# Substitutions in a minibinder against an Aha1-like domain

The target was the Activator of Hsp90 ATPase homologue 1/2-like C-terminal domain-containing protein.

Target sequence: MNRQENNTTAISDQEVVSVRVVNAPKELAFKAWTDPQHLQLWWGPKGFTNTFHEFDLKPGGNWRFTMHGPDGTDYPNHSVFVEILKPERLVFDHISGHVFRVTATFEEESPNKTKVTFRMFFESLQDFERSKKYVIEGNEQNFDKLEAELKRMREL

Starting binder sequence: SDEIEEFKEELKEIKEAAEEYYEEYGPYMPPNTREFFKEMIEIMDEFENMDFSGDELEIIKSMLEPALEELMMMILMMMLFFDMPAAAQ

Folding the sequences together gives this model.
Amino acid sequence: MNRQENNTTAISDQEVVSVRVVNAPKELAFKAWTDPQHLQLWWGPKGFTNTFHEFDLKPGGNWRFTMHGPDGTDYPNHSVFVEILKPERLVFDHISGHVFRVTATFEEESPNKTKVTFRMFFESLQDFERSKKYVIEGNEQNFDKLEAELKRMREL
Amino acid sequence: SDEIEEFKEELKEIKEAAEEYYEEYGPYMPPNTREFFKEMIEIMDEFENMDFSGDELEIIKSMLEPALEELMMMILMMMLFFDMPAAAQ
Repeated sequence: MNRQENNTTAISDQEVVSVRVVNAPKELAFKAWTDPQHLQLWWGPKGFTNTFHEFDLKPGGNWRFTMHGPDGTDYPNHSVFVEILKPERLVFDHISGHVFRVTATFEEESPNKTKVTFRMFFESLQDFERSKKYVIEGNEQNFDKLEAELKRMREL
Repeated sequence: SDEIEEFKEELKEIKEAAEEYYEEYGPYMPPNTREFFKEMIEIMDEFENMDFSGDELEIIKSMLEPALEELMMMILMMMLFFDMPAAAQ
């Protein structure tokens, strides 16, 4: 609850924007988002794990995976990549269940610090309004997992 | 106080969301998850209607926070990603 105030500015155009400065060079942060061996380990809120079925990193390529909740519930997911501008931007559309577009951007703050902006755009106003406050907390948990993965990557 | 009222408003909001998803998706939840939703709805309803002090508020928040966080993330994942289970198709 308290973390929500520190990290997100809700934008009135049906977007939730979450920002974190992570302790990694830009190229490493981008790799964490684009290498399935890393992405599958941190994607999703606390307690969620993943099984990737397809990860075709190109415009129009499929990203098919199952998220596993800590309670045993499975969430089949299908997204389609829209844009990959290495190492600065990744865009994909989540098209299974409720539709939203993710834009992730990576801006160098210093040689070993990267500002990661995680932008979620919802086509449905109803989906946006119902989910926005929960999304804020979920994205914070996801960023915590990203930071843990980046720390592991730096130690390899 | 204003903090107690804000907390109860938050509980009511989460409870109502949980009730909606429990009714709609309950048959597709694992049994332990279905019971967790039911128990959390009952607990939130109880505290929404309880009189307590500001000192008690911090204890209650600390006690409930981990379970509320888990519930909220389950609701979020259902809001964003839940589709008909493969067994139902």

All structures and all effects of sequence changes were inferred from computational predictions, not measured.

## Glutamine in place of Glu10

The first variant put glutamine in place of the binder's Glu10, a first-helix residue with no steady target contact. Binding-wise, it was predicted to be unchanged. Gln10 found no partner either, so losing the charge probably mattered little. The starting design remained the current lead.

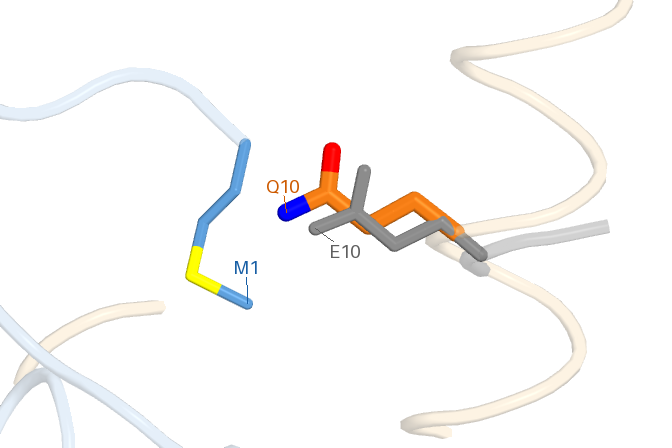
Glutamine (orange) in place of binder Glu10 (gray), with target Met1 (blue). Here and below, any dashes link polar atoms that lie close in one sampled model; the text goes by what most predictions agree on, which may be fewer bonds.

## Lysine in place of Pro30

The binder's Pro30, in the loop before the second helix, rested against target Thr73. With lysine there, the model suggested, the binder might well bind more avidly, and this variant became the current lead.

Lys30 lay against target Asp71 and Gly72 instead. Elsewhere, binder Ile75 gained contact with target Tyr134, while binder Phe81 lost target Met67. A flexible, positive side chain may have suited the acidic Asp71, although no salt bridge appeared.

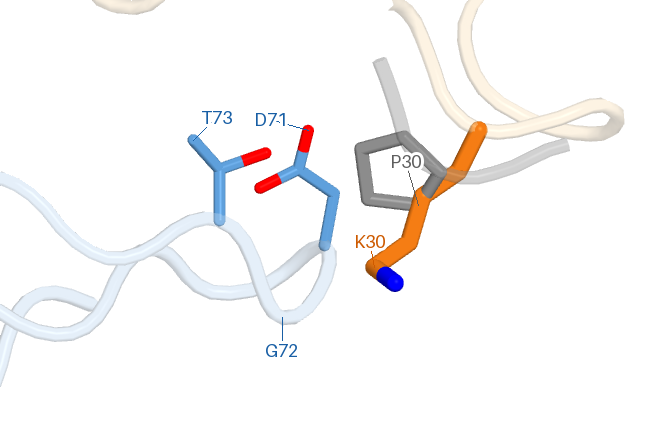
Lysine in place of binder Pro30, with target Asp71, Gly72 and Thr73.

## Glutamine in place of Glu10, with Lys30 present

Glutamine was tried again in place of binder Glu10, which still had no stable partner. The substitution had no appreciable effect on predicted binding. Gln10 again stayed clear of the target, and the lead was kept.

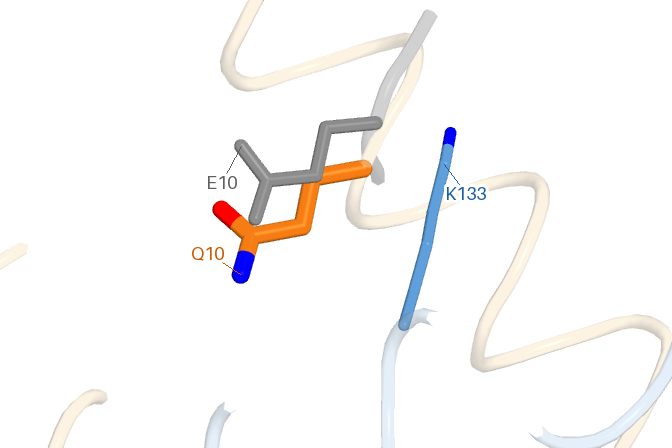
Glutamine in place of binder Glu10, with target Lys133.

## Isoleucine in place of Met73

In the binder's third helix, isoleucine went in place of Met73, which had nestled against target Pro45, Glu137, Gly138 and Gln141. Modelled binding was greatly improved, and the variant became the current lead.

Ile73 gave up Gly138, kept the other neighbors and reached target Phe48. Its compact, branched side chain probably fitted the nonpolar surface of Pro45 and Phe48 better than flexible methionine.

Nearby, binder Leu80 met target Ser131, binder Phe81 regained target Met67, and binder Asp83 hydrogen-bonded to the backbone of target Gly97. Binder Met77, Phe81 and Phe82 lost target Pro45, Asn77 and Thr73, respectively, suggesting that the whole segment had settled differently.

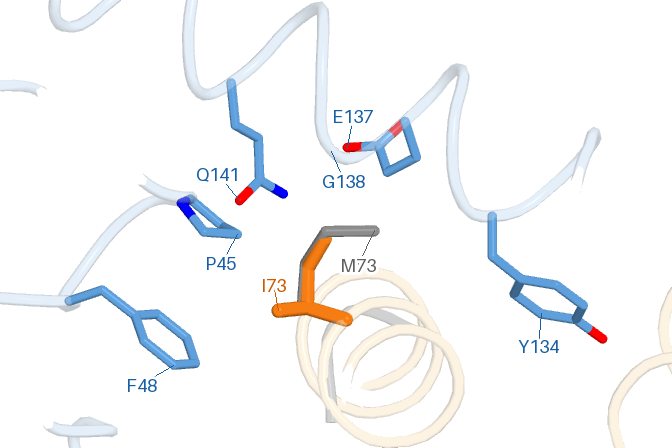
Isoleucine in place of binder Met73, with target Pro45, Phe48, Tyr134, Glu137, Gly138 and Gln141.

## Valine in place of Tyr21, leucine in place of Met74, tyrosine in place of Met78

This variant combined valine in place of binder Tyr21, which hydrogen-bonded to target Arg130, with leucine in place of Met74 and tyrosine in place of Met78. Those third-helix methionines only grazed target Asp71 and Tyr75, respectively. The binder was now expected to bind more avidly, and all three substitutions passed into the current lead.

Val21 had no lasting target contact, Leu74 still grazed Asp71, and Tyr78 brushed target Thr73 and Tyr75. Binder Ala17 gained target Tyr134, and binder Phe82 regained Thr73. Binder Met79 lost target Ser131, while binder Leu80 and Asp83 lost their hydrogen bonds to the backbones of target His98 and Gly97. These contacts did not clearly explain the gain, and no substitution could be credited alone.

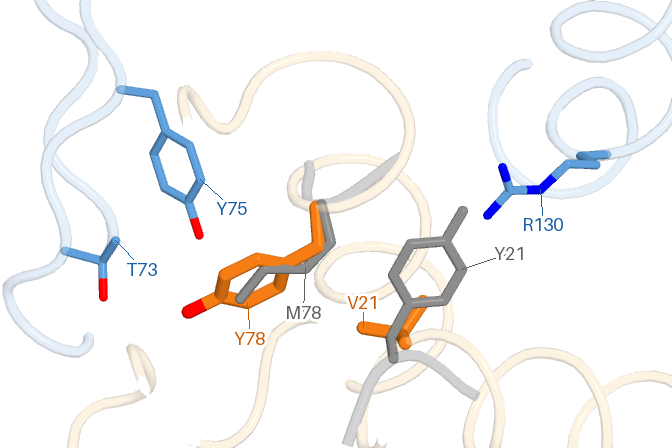
Tyrosine in place of binder Met78 and valine in place of binder Tyr21, with target Thr73, Tyr75 and Arg130.

## Glutamine in place of Glu10, proline in place of Glu13, aspartate in place of Ile75

Glutamine went in place of binder Glu10, now just touching target Lys133, and proline in place of Glu13, which formed a salt bridge with that lysine. Aspartate went in place of binder Ile75, which leaned on target Tyr134. Together they sharply weakened predicted binding, and the lead stood.

Gln10 made no steady contact, Pro13 only skimmed Lys133 and Tyr134, and Asp75 hardly reached Tyr134. Binder Met72 also lost Lys133. Gains elsewhere, including a salt bridge from binder Glu24 to target Arg130, did not compensate.

Since glutamine alone had been neutral in earlier leads, the other substitutions were the likelier causes. Proline removed a salt bridge and may have distorted the first helix, while aspartate put a charge where a nonpolar side chain had met an aromatic ring. Their effects could not be separated.

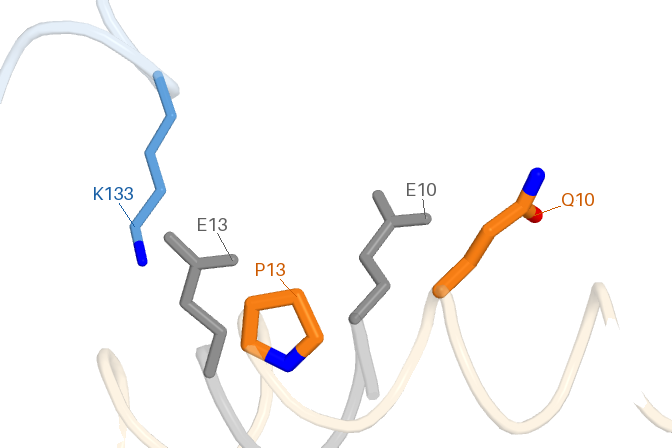
Proline in place of binder Glu13 and glutamine in place of binder Glu10, with target Lys133.

## Aspartate in place of Glu10, glutamate in place of Pro66, phenylalanine in place of Met79

Aspartate went in place of binder Glu10, at the edge of target Lys133, and glutamate in place of Pro66, which had no target partner. Phenylalanine went in place of binder Met79, which lay on target Arg130 and made a backbone hydrogen bond to target His98. Binding-wise, the variant was computed to be essentially unchanged, so the lead stayed.

Asp10 formed a salt bridge with Lys133, and Glu66 remained unengaged. Phe79 kept methionine's contacts, added a backbone hydrogen bond to Arg130, and spread onto target Ser131 and Tyr134. The extra contacts brought no evident benefit.

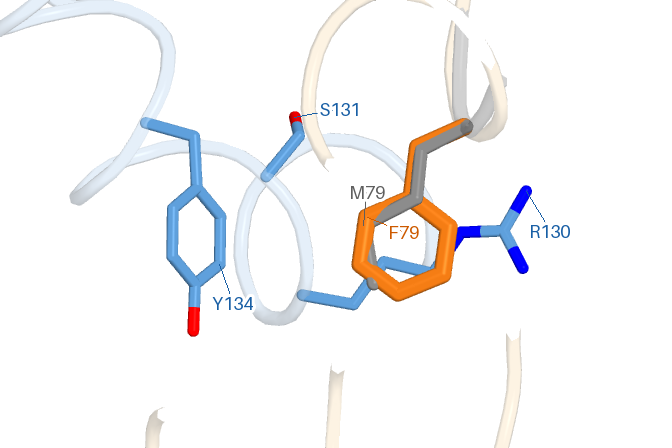
Phenylalanine in place of binder Met79, with target Arg130, Ser131 and Tyr134.

## Serine in place of Thr33

The binder's Thr33, in the second helix, hydrogen-bonded to target Asp71. With serine in its place, the binder was expected to bind much as before, and the lead was retained. Ser33 preserved the bond, suggesting that threonine's methyl group was dispensable.

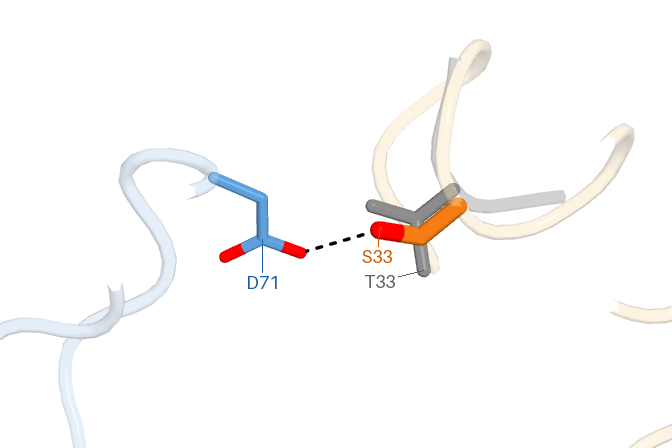
Serine in place of binder Thr33, with target Asp71.

## Aspartate in place of Glu10

Aspartate was next tried alone in place of binder Glu10, which lightly touched target Lys133. It had no clear effect on modelled binding and was not adopted. The salt bridge to Lys133 reappeared, but such pairs often add little at an interface's edge, where water competes for both charges.

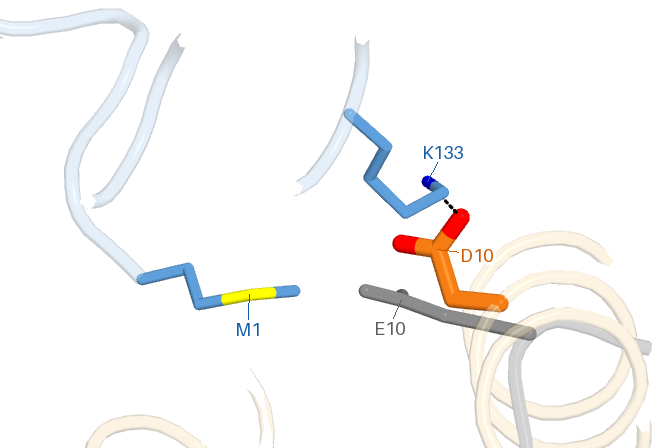
Aspartate in place of binder Glu10, with target Met1 and Lys133.

## Methionine in place of Asp83

Methionine went in place of binder Asp83, a loop residue beyond the third helix that brushed target Pro76 and Gly97. Predicted binding was impaired, and the lead kept aspartate.

Met83 settled against target Ser96, and binder Met77 regained target Pro45. A short polar side chain may have suited this loop better than a long nonpolar one, but the contacts did not explain the loss.

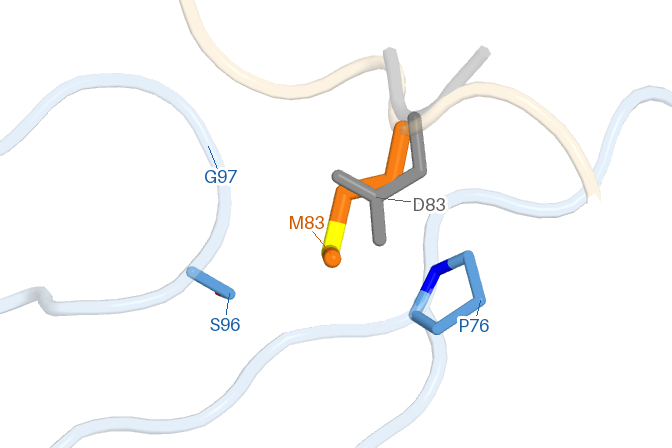
Methionine in place of binder Asp83, with target Pro76, Ser96 and Gly97.

## Glutamate in place of Asp2

The binder's Asp2 sat at the start of the first helix, away from the target. With glutamate there, the model had the binder binding just as before. Glu2 kept the charge and was equally remote, and the lead did not change.

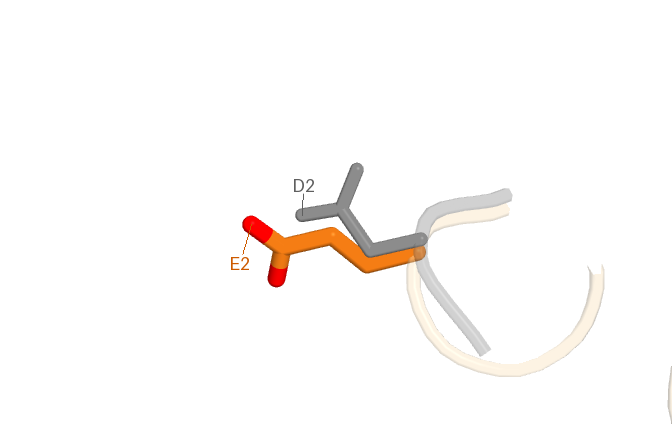
Glutamate in place of binder Asp2, with no target residue close enough to draw.

## Phenylalanine in place of Met79

Phenylalanine alone went in place of binder Met79, the partner of target Arg130 and His98. It made no real difference to computed binding and was not carried forward. Phe79 again added Ser131, Tyr134 and the hydrogen bond to Arg130 on the target. Either large nonpolar side chain apparently served, and the His98 bond, made through the binder's backbone, survived the exchange.

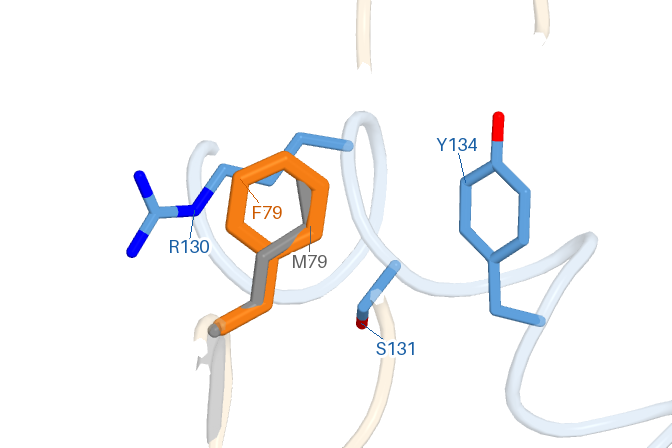
Phenylalanine in place of binder Met79, with target Arg130, Ser131 and Tyr134.

## Proline in place of Ala67

Proline went in place of binder Ala67, a third-helix residue with no regular target contact. Binding-wise, the prediction was unchanged, as was the lead. Pro67 also stayed off the target, and any strain it caused apparently spared the interface.

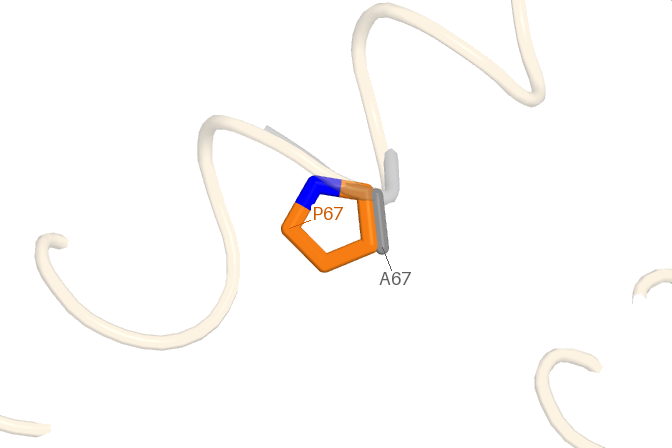
Proline in place of binder Ala67, with no target residue close enough to draw.

## Aspartate in place of Ser53

The binder's Ser53 lay in the loop before the third helix, out of the target's reach. With aspartate in its place, the binder was expected to bind about as avidly, and the lead was kept. The added charge was probably too distant to matter.

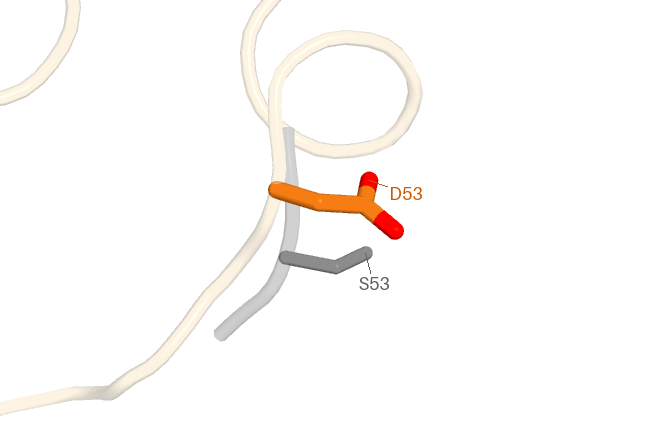
Aspartate in place of binder Ser53, with no target residue close enough to draw.

## Leucine in place of Tyr22, glutamate in place of Asp55, phenylalanine in place of Met79

Leucine went in place of binder Tyr22 and glutamate in place of Asp55, neither of which engaged the target. Phenylalanine again went in place of binder Met79, beside target Arg130 and His98. The combination had no notable effect on predicted binding and was set aside.

Leu22 and Glu55 stayed unengaged, while Phe79 repeated its broader contacts. Binder Glu24 paired with target Arg130, and binder Phe82 lost target Thr73. The result fitted phenylalanine's neutrality on its own.

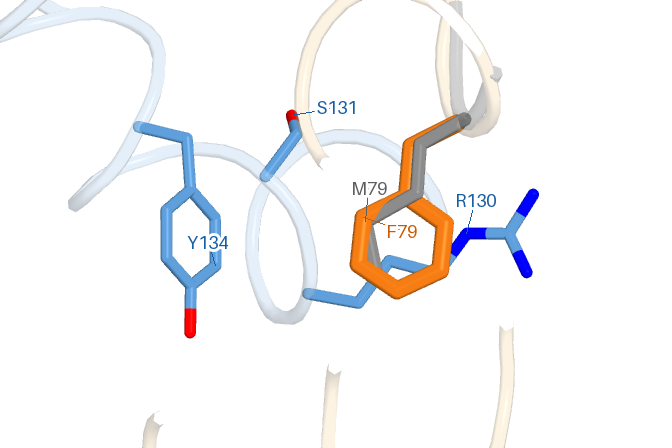
Phenylalanine in place of binder Met79, with target Arg130, Ser131 and Tyr134.

## The resulting design

The best design carried Val21, Lys30, Ile73, Leu74 and Tyr78. It was predicted to bind far better than the starting binder, with a confidently modelled interface.

Final binder sequence: SDEIEEFKEELKEIKEAAEEVYEEYGPYMKPNTREFFKEMIEIMDEFENMDFSGDELEIIKSMLEPALEELMILILMYMLFFDMPAAAQ

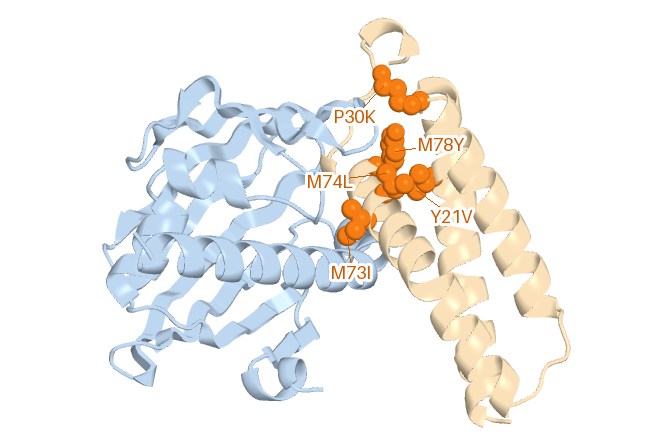
The final complex, with the target pale blue, the binder pale orange and the side chains that differ from the start as orange spheres.

## What the predictions favored

The predictions favored a nonpolar face at the end of the binder's third helix. Isoleucine at 73, against target Pro45 and Phe48, gave the largest gain from a single substitution. Binder Met72, Ile75 and Leu76 covered target Tyr134, and position 79 accepted methionine or phenylalanine. Binder Met77, Phe81 and Phe82 surrounded target Tyr75, while binder Leu80 met target His98 and Phe122. These last four positions were never varied, so their importance was inferred from contacts alone.

Around that core, the models favored lysine over proline at binder position 30 and accepted either threonine or serine at 33, facing target Asp71. The best design also kept Glu13 paired with target Lys133. Val21, Leu74 and Tyr78 were supported only as a set.

The predictions argued against methionine at 83 and against combining proline at 13 with aspartate at 75. An extra peripheral salt bridge and substitutions away from the interface offered no predicted advantage.